# Side-chain chemistry at an antibody interface with a Paenibacillus antitoxin domain

A surface that mixes charged side chains, aromatic rings and exposed backbone poses a chemical problem: a binder must cover the nonpolar patches while replacing the water around polar groups. Here that surface belonged to an antitoxin Xre/MbcA/ParS-like toxin-binding domain-containing protein from Paenibacillus, possibly represented by a single domain. All structures and binding effects were computed, not measured, and may be mistaken.

Target: MELDVFLKAYKEENWKDYLEFCRGANVDYKTQLGEITLPEDIAVVLCYRFGENEATKWLHKQVPALGNIQPKELLSNERGQNILRAVLMRLPD

Starting antibody Fv: VH: QVQLVESGGGVVQPGRSLRLSCAASGFTFSEKAMHWVRQAPGKGLEWVAIIRFIRLRKYYADSVKGRFTISRDNSKNTLHLQMNSLRAEDTAIYYCARDTFIYLGYDSYRVMDVWGQGTTVTVSS VL: QSVLTQPPSVSEAPRQRVTISCSGSSSNIRGYVINWYQQFPGKAPKLLIYYNNERPSGVSDRFSGSKSGTSASLAISGLQSEDEAYYYCAASKRFRFIVVFGGGTKLTVL

Here is the predicted structure of the unmutated complex.
Amino acid sequence: MELDVFLKAYKEENWKDYLEFCRGANVDYKTQLGEITLPEDIAVVLCYRFGENEATKWLHKQVPALGNIQPKELLSNERGQNILRAVLMRLPD
Amino acid sequence: QVQLVESGGGVVQPGRSLRLSCAASGFTFSEKAMHWVRQAPGKGLEWVAIIRFIRLRKYYADSVKGRFTISRDNSKNTLHLQMNSLRAEDTAIYYCARDTFIYLGYDSYRVMDVWGQGTTVTVSS
Amino acid sequence: QSVLTQPPSVSEAPRQRVTISCSGSSSNIRGYVINWYQQFPGKAPKLLIYYNNERPSGVSDRFSGSKSGTSASLAISGLQSEDEAYYYCAASKRFRFIVVFGGGTKLTVL
């Protein structure tokens, strides 16, 4: 599965560094986006990158890099959440 | 053909203002971050500023913070640099450059892969 | 502040190999990505090497990059007169947007 590539790419030290950078922007965030409940760190990064409205839309989008699944599907367990963290670190910016 | 063309350079007195433009074509401008980089006569390259496409966030070199403002108009595919309180040391050729995200194995990173030919700013009395 | 140090000039005979170094003035460059740019007189810079050692499409394999925790190097083999140019290293860190250039190195092919 192409999703395992993201797990191999995931390094917690990189995520912590990215999260620190995102927190430094002091952007408002919510851990509840519509019906979706997010881990706080993922919420910070999503809202930093997209803002609340576009983050909500992105979570429901079929994302080609994810094999056209919706990012919200990754939130059900820690493995999926780490795939999502790796994906967020790879999004163009 | 990807192309960046700078304009707006000229000769101005210290303390005055100048606005540079960079016209982009051949790519989706709204999906790329953009840089300004300058080069004083006979000197090396100096990074000036970036404007991102994600929420239009901006970052500046310390030498220009508070005086320069980078901006973009995605409807016109145009990057701008507003330069206020100009000093003699701002004399340079100013290049715009496209920032491109590149994927390599498990990582991604950014590079300035396309550059314009530059526009010359001379600040002198 | 952080400055990337490059030799001001290097020279070497045609068909030989030359290296151009790039090092941090007050700290190693561990954790940074190094890109290299080529600039001919009167022309804009051109991307030559990215992500420490990768070549863009269209760049000859005579150009190679390497990086250690303390410095980076650009190597040019099979030197040609057309390689005479200025070469700049640039450092950036993943997840940061500030870019730092080295001072540049003039390559002369004797």

The prefixes H: and L: mark the antibody's heavy and light chains, each numbered sequentially; unprefixed residues belong to the target. Each mutant was built on, and compared with, the incumbent, the best design up to that point.

## The CDR3 loops along Tyr18 and Arg90

The first swap, L:phenylalanine 95 to methionine, replaced a ring lying against Asn14, Tyr18 and Met89. It was predicted to diminish binding. Methionine kept Tyr18 and Met89 but lost Asn14, and L:Arg94 lost its hydrogen bond to the Met89 backbone. A flexible chain probably covered this patch less well than a ring.

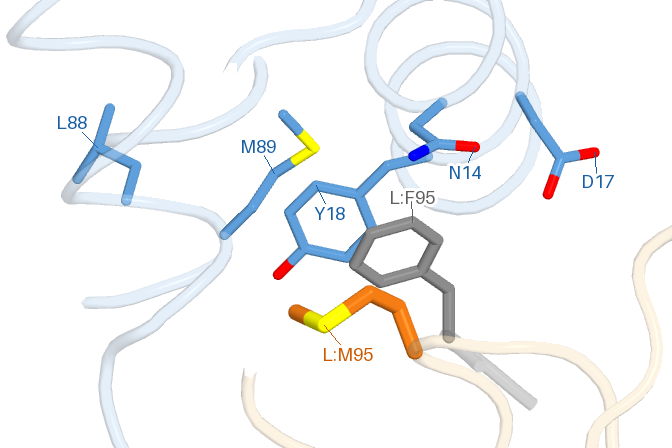
L:phenylalanine 95 to methionine near Asn14, Tyr18 and Met89, with the old side chain gray, the new one orange and target residues blue. Each close-up shows one of several predicted models, with close polar atoms joined by dashes; some don't hold up in repeat predictions, and the text doesn't count them.

H:aspartate 107 to proline, at a residue whose backbone hydrogen-bonded to Arg90, was paired with L:phenylalanine 95 to leucine on the Tyr18 patch. The pair was computed to be strongly unfavorable. No reliable binding geometry emerged, although proline's backbone constraints and the missing ring were both plausible causes.

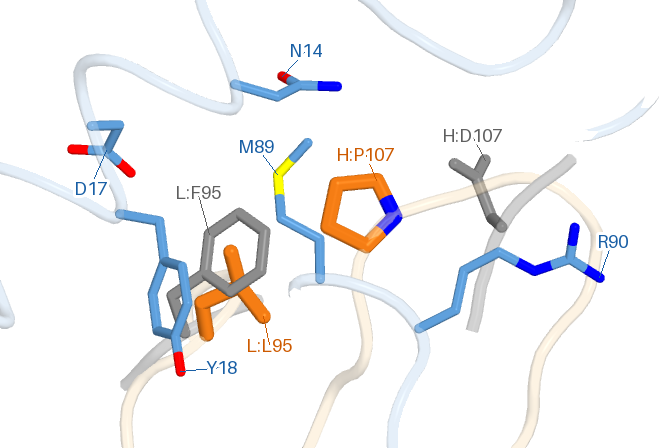
H:aspartate 107 to proline and L:phenylalanine 95 to leucine, with Tyr18, Met89 and Arg90.

H:arginine 110 to alanine and L:arginine 94 to lysine altered hydrogen-bond donors to the backbones of Asp93 and Met89, respectively. Predicted binding fell sharply. The complex could not be modelled with confidence, leaving open which guanidinium group mattered more.

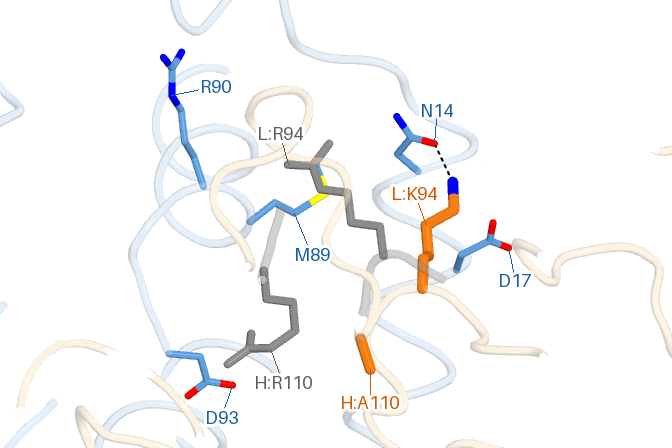
H:arginine 110 to alanine and L:arginine 94 to lysine, with Met89 and Asp93.

H:aspartate 107 to serine revisited the backbone contact with Arg90 by itself and was computed to be unfavorable. Serine made no lasting target contact, and the H:Tyr106–Arg90 and L:Arg94–Met89 hydrogen bonds disappeared, despite new bonds elsewhere. Aspartate may have helped shape the loop.

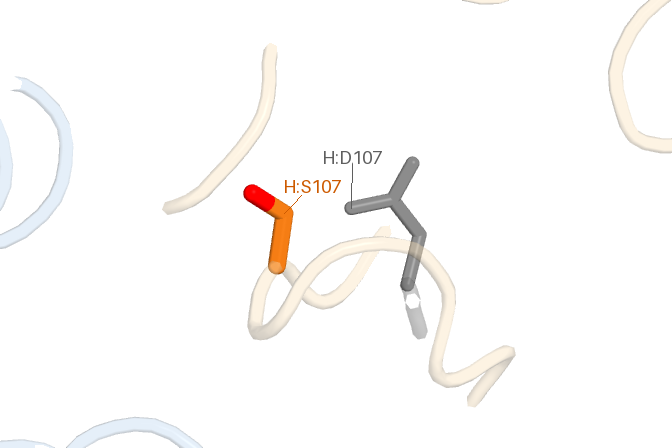
H:aspartate 107 to serine, with the old binder laid onto the new pose and no target residue near enough to draw.

H:serine 108 to valine changed a residue that only grazed Met89 and Arg90. This swap was predicted to boost binding, and the mutant became the incumbent. Valine packed against Arg90, whose hydrocarbon stem likely suited a compact nonpolar neighbor. H:Phe101 also reached Asp93 and L:Phe95 reached Asp17, while H:Tyr59 left Phe21.

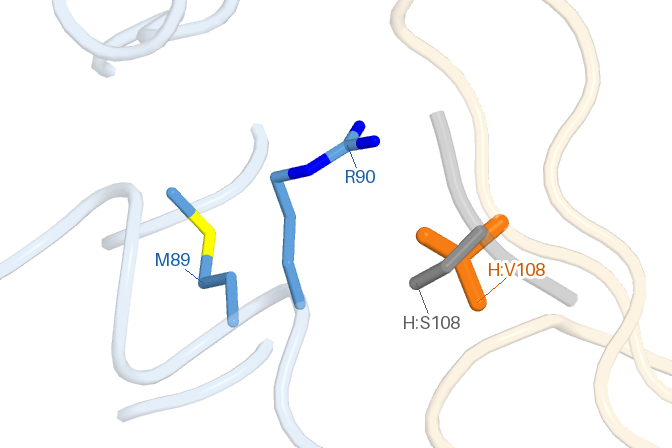
H:serine 108 to valine beside Met89 and Arg90.

## Around Phe21 and the edges of the site

H:glycine 105 to arginine, at a position then just brushing Arg90, accompanied L:phenylalanine 97 to tyrosine, at a ring resting on Phe21. Predicted binding was essentially unchanged, and the incumbent stayed. Tyrosine kept Phe21 and hydrogen-bonded to Asp93, while arginine made little contact. Loss of the recently gained H:Phe101 and L:Phe95 contacts may have offset the new bond.

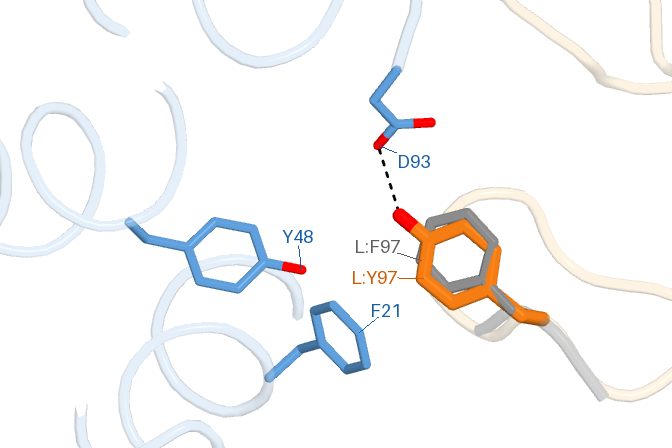
L:phenylalanine 97 to tyrosine among Phe21, Tyr48 and Asp93.

L:arginine 96 to alanine removed a side chain that formed a salt bridge with Asp17 and lay against Phe21. It was predicted to diminish binding greatly. Alanine scarcely reached Phe21, and although L:Lys93 took over the salt bridge, it apparently could not replace arginine's combination of charge and packing.

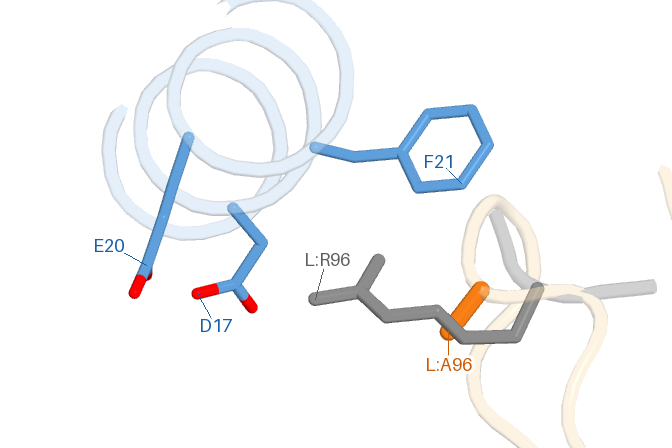
L:arginine 96 to alanine near Asp17 and Phe21.

The next mutant combined H:arginine 52 to tyrosine with H:tyrosine 103 to tryptophan. The arginine had bonded to Tyr48 and formed a salt bridge with Asp93; the tyrosine had packed against Arg90 and bonded to its backbone. The result was computed to be highly unfavorable. H:Tyr52 contacted Phe21 and Asp93, and H:Trp103 still covered Arg90, but those polar bonds were gone and CDR-H2 contacts shifted. Either larger ring may have fitted poorly.

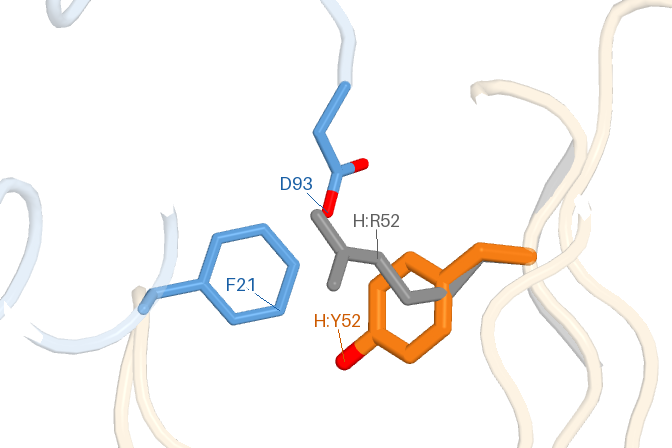
H:arginine 52 to tyrosine near Phe21 and Asp93, with the old binder laid onto the new pose.

H:alanine 33 to glutamine and H:aspartate 107 to glutamate lengthened residues that, respectively, made no persistent contact and by now only skimmed Arg90. A large drop in binding was predicted. Glutamine bonded to the Asp93 backbone and glutamate paired with Lys11, but L:Phe95 lost Asn14 and Asp17. The new polar contacts possibly came at the expense of fit elsewhere.

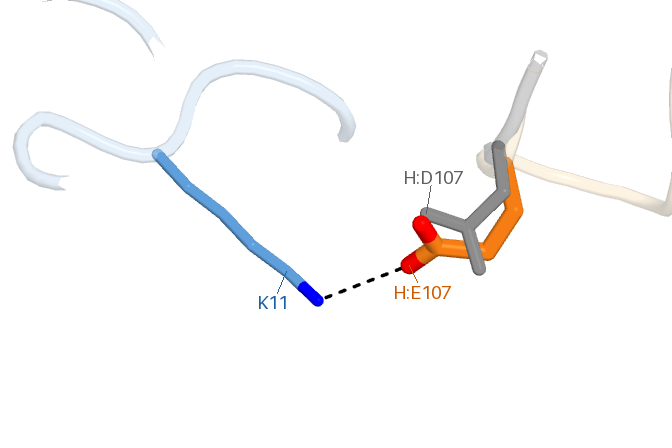
H:aspartate 107 to glutamate with Lys11.

H:tyrosine 106 to aspartate replaced a ring touching Val5, Lys8 and Ala9, while L:glutamate 54 to lysine changed a residue without stable target contact. The pair was computed to be neutral and was not kept. Aspartate retained Ala9 and the backbone hydrogen bond to Arg90, and lysine remained unengaged, suggesting that the ring was dispensable.

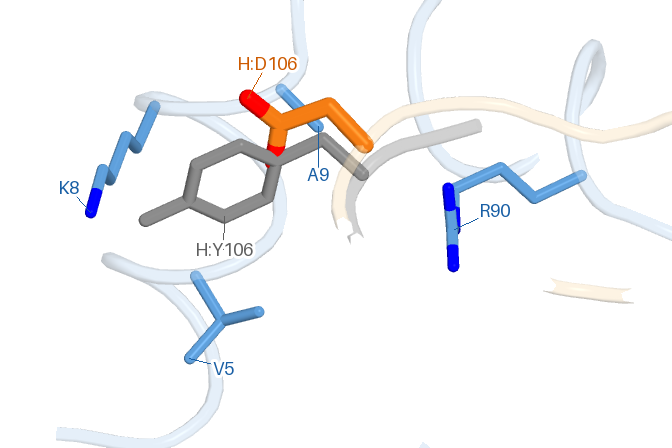
H:tyrosine 106 to aspartate near Val5, Lys8, Ala9 and Arg90.

## CDR-H2 between Tyr48 and Asp93

H:arginine 52 to threonine and H:arginine 57 to tyrosine came together. The former arginine had engaged Tyr48 and Asp93; the latter had packed against Tyr48 and bonded to its backbone. The combination was computed to be favorable and became the incumbent. Threonine packed against Asp93, tyrosine kept both Tyr48 interactions and added Val27, and H:Phe53 gained a backbone-to-backbone hydrogen bond with Asp93. Closer fit may have outweighed the lost salt bridge, though neither swap was tested alone.

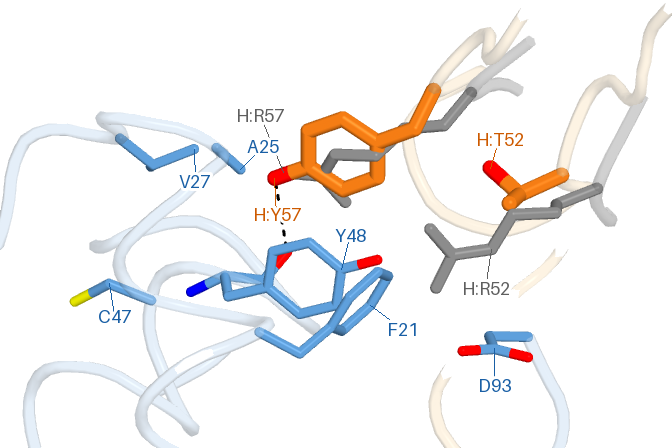
H:arginine 52 to threonine and H:arginine 57 to tyrosine, with Val27, Tyr48 and Asp93.

H:threonine 52 to methionine, next to Asp93, was joined by H:arginine 55 to isoleucine, at a residue that bonded to the Tyr48 backbone and lay across Arg49 and Phe50. These swaps were predicted to diminish binding severely. With no dependable pose, crowding at H:52 and loss of a donor at H:55 remained conjectures.

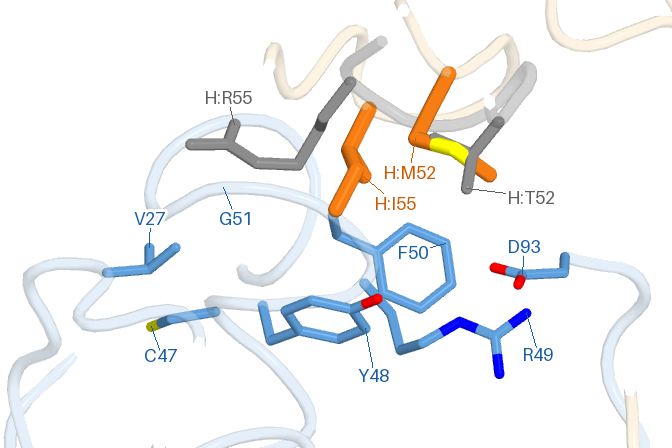
H:threonine 52 to methionine and H:arginine 55 to isoleucine, with Tyr48, Arg49, Phe50 and Asp93.

H:isoleucine 54 to tyrosine changed a residue contacting Tyr48, Arg49 and Asp93, and H:arginine 55 to asparagine changed its neighbor on Tyr48, Arg49 and Phe50. Little difference in binding was predicted, so the incumbent remained. Tyrosine covered Arg49 and Phe50 while asparagine bonded to the Tyr48 and Arg49 backbones, apparently sharing out the arginine's roles.

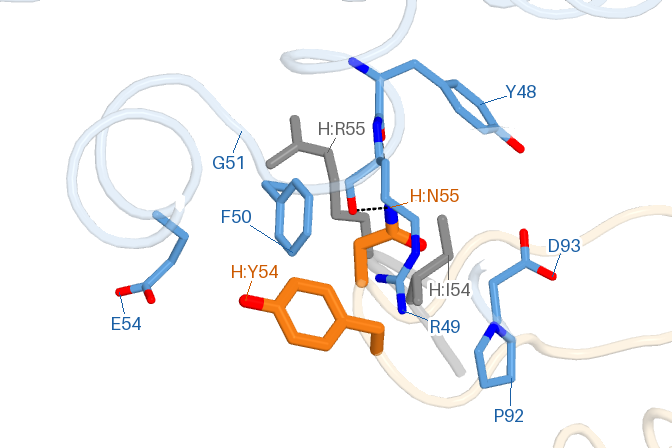
H:isoleucine 54 to tyrosine and H:arginine 55 to asparagine along Tyr48, Arg49 and Phe50.

H:tyrosine 57 to arginine, at the Val27 and Tyr48 contact, was combined with H:arginine 110 to tyrosine, at what was now a salt bridge to Asp93. The computed effect was very unfavorable. H:Arg57 held Tyr48 but not Val27, and H:Tyr110 offered Asp93 only a neutral hydrogen bond. Both losses could have contributed.

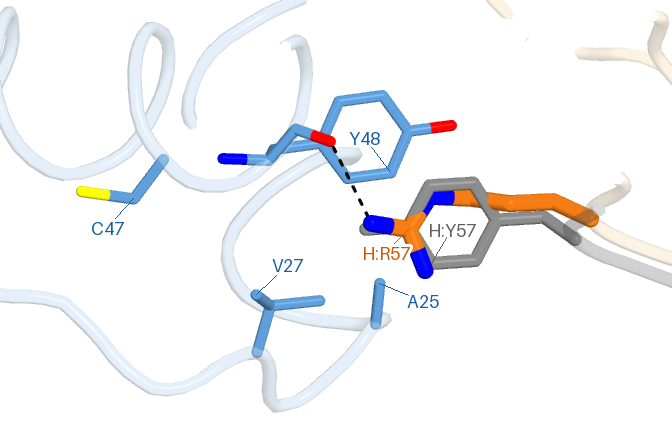
H:tyrosine 57 to arginine near Val27 and Tyr48.

## The CDR3 loops around Arg90 and Asp93

H:glycine 105 to proline and H:arginine 110 to leucine affected a backbone hydrogen bond to Arg90 and the Asp93 salt bridge. Predicted binding diminished steeply, and no trustworthy complex was obtained. Proline may have distorted the loop, and leucine could not pair with a carboxylate.

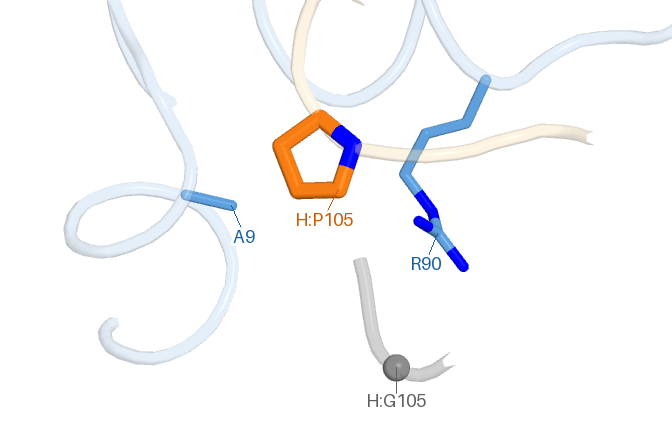
H:glycine 105 to proline near Ala9 and Arg90, with the mutant laid onto the earlier design's pose.

H:valine 108 to tyrosine altered the packing against Arg90, and L:phenylalanine 95 to isoleucine altered that against Asn14, Asp17, Tyr18 and Met89. Together they were computed to be unfavorable. Tyrosine made only glancing contact, isoleucine kept just Tyr18 and Met89, and L:Arg94 lost its Met89 bond. New salt bridges to Asp17 and Glu20 seemingly did not compensate for poorer packing.

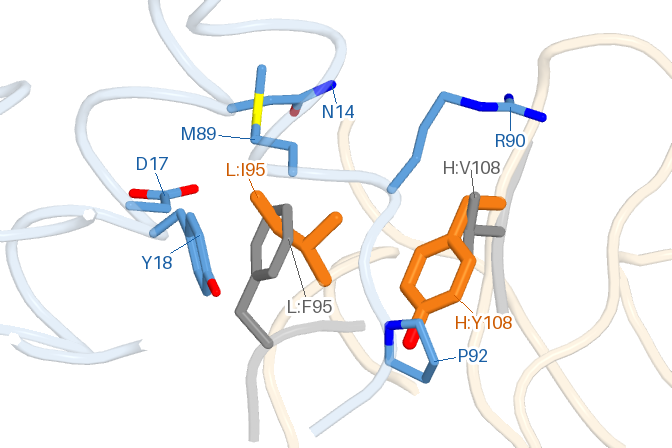
H:valine 108 to tyrosine and L:phenylalanine 95 to isoleucine, with Tyr18, Met89 and Arg90.

H:tyrosine 106 to valine replaced the ring on Val5 and Ala9, and L:phenylalanine 97 to histidine replaced the one on Phe21 and Asp93. The mutant was predicted to boost binding and became the incumbent. Valine kept Ala9 and the backbone bond to Arg90; histidine kept Phe21 and hydrogen-bonded to Asp93. That bond may have helped, but tyrosine had made one too without net gain, so the credit remained shared.

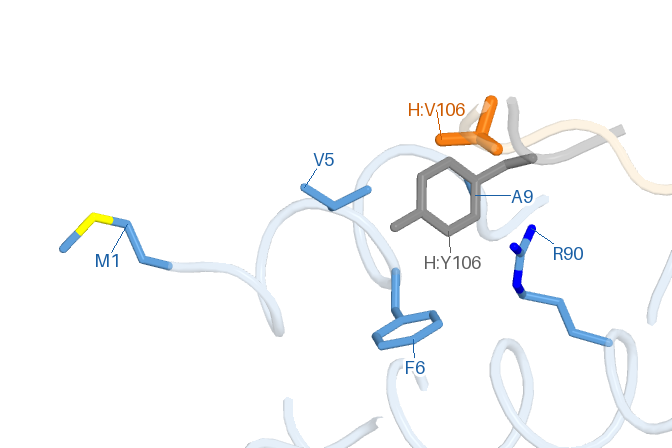
H:tyrosine 106 to valine near Val5, Ala9 and Arg90.

H:phenylalanine 53 to tyrosine, at a residue packed against Pro92 and Asp93 and backbone-bonded to the latter, was paired with H:valine 108 to phenylalanine beside Arg90. The swaps were computed to be markedly unfavorable. Tyrosine lost the backbone bond, phenylalanine engaged Tyr18 and the Met89 backbone instead of Arg90, and H:Ile54 and H:Arg55 lost contacts. Added bulk may have displaced the loops.

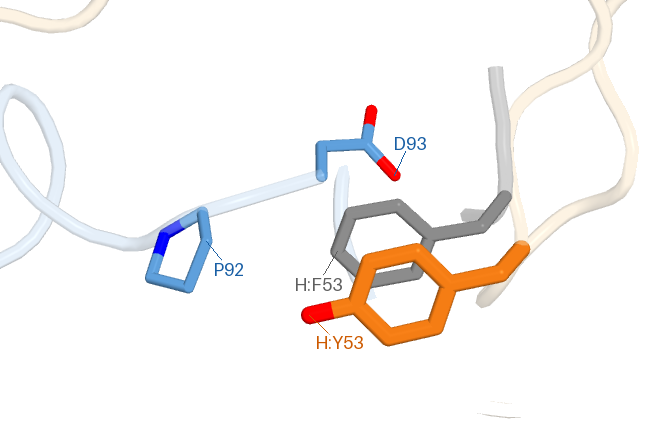
H:phenylalanine 53 to tyrosine beside Pro92 and Asp93.

## What the predictions favored at this site

The best design carried H:Thr52, H:Tyr57, H:Val106, H:Val108 and L:His97. Its interface was modelled with confidence, and it was predicted to bind far better than the starting antibody.

Final sequence: VH: QVQLVESGGGVVQPGRSLRLSCAASGFTFSEKAMHWVRQAPGKGLEWVAIITFIRLYKYYADSVKGRFTISRDNSKNTLHLQMNSLRAEDTAIYYCARDTFIYLGVDVYRVMDVWGQGTTVTVSS VL: QSVLTQPPSVSEAPRQRVTISCSGSSSNIRGYVINWYQQFPGKAPKLLIYYNNERPSGVSDRFSGSKSGTSASLAISGLQSEDEAYYYCAASKRFRHIVVFGGGTKLTVL

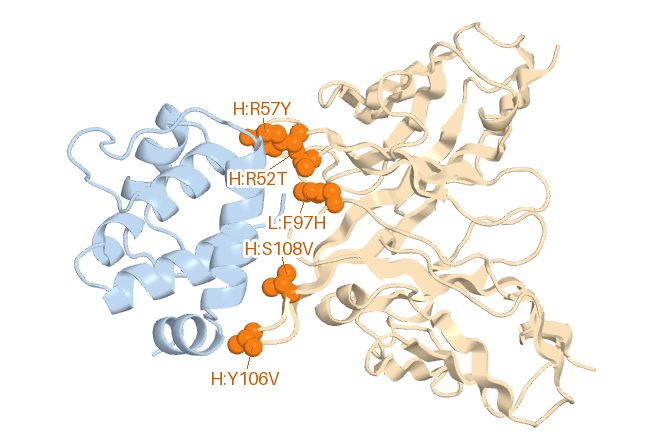
The whole final complex, with the target pale blue, the binder pale orange and side chains that differ from the start as orange spheres.

Along the Asn14–Phe21 stretch, the predictions favored an aromatic ring at L:95 and an arginine at L:96 that served both Asp17 and Phe21. Around Arg90, they favored compact valine at H:108, aspartate at H:107 and preserved backbone hydrogen bonds, with no need for a ring at H:106.

Evidence elsewhere came from paired swaps. It favored surrounding Asp93 with small H:Thr52, the H:Phe53 backbone, positively charged H:Arg110 and a polar ring at L:97. Near Tyr48, it favored tyrosine at H:57 and a hydrogen-bond donor at H:55. H:Tyr103 and L:Arg94 also remained, bonding to the Arg90 and Met89 backbones.

The predictions argued against nonaromatic replacements at L:95 and truncation of L:Arg96 and, less directly, against prolines at H:105 or H:107, rings at H:108 and loss of the H:110 charge. Extra salt bridges gave no computed advantage when established packing was lost.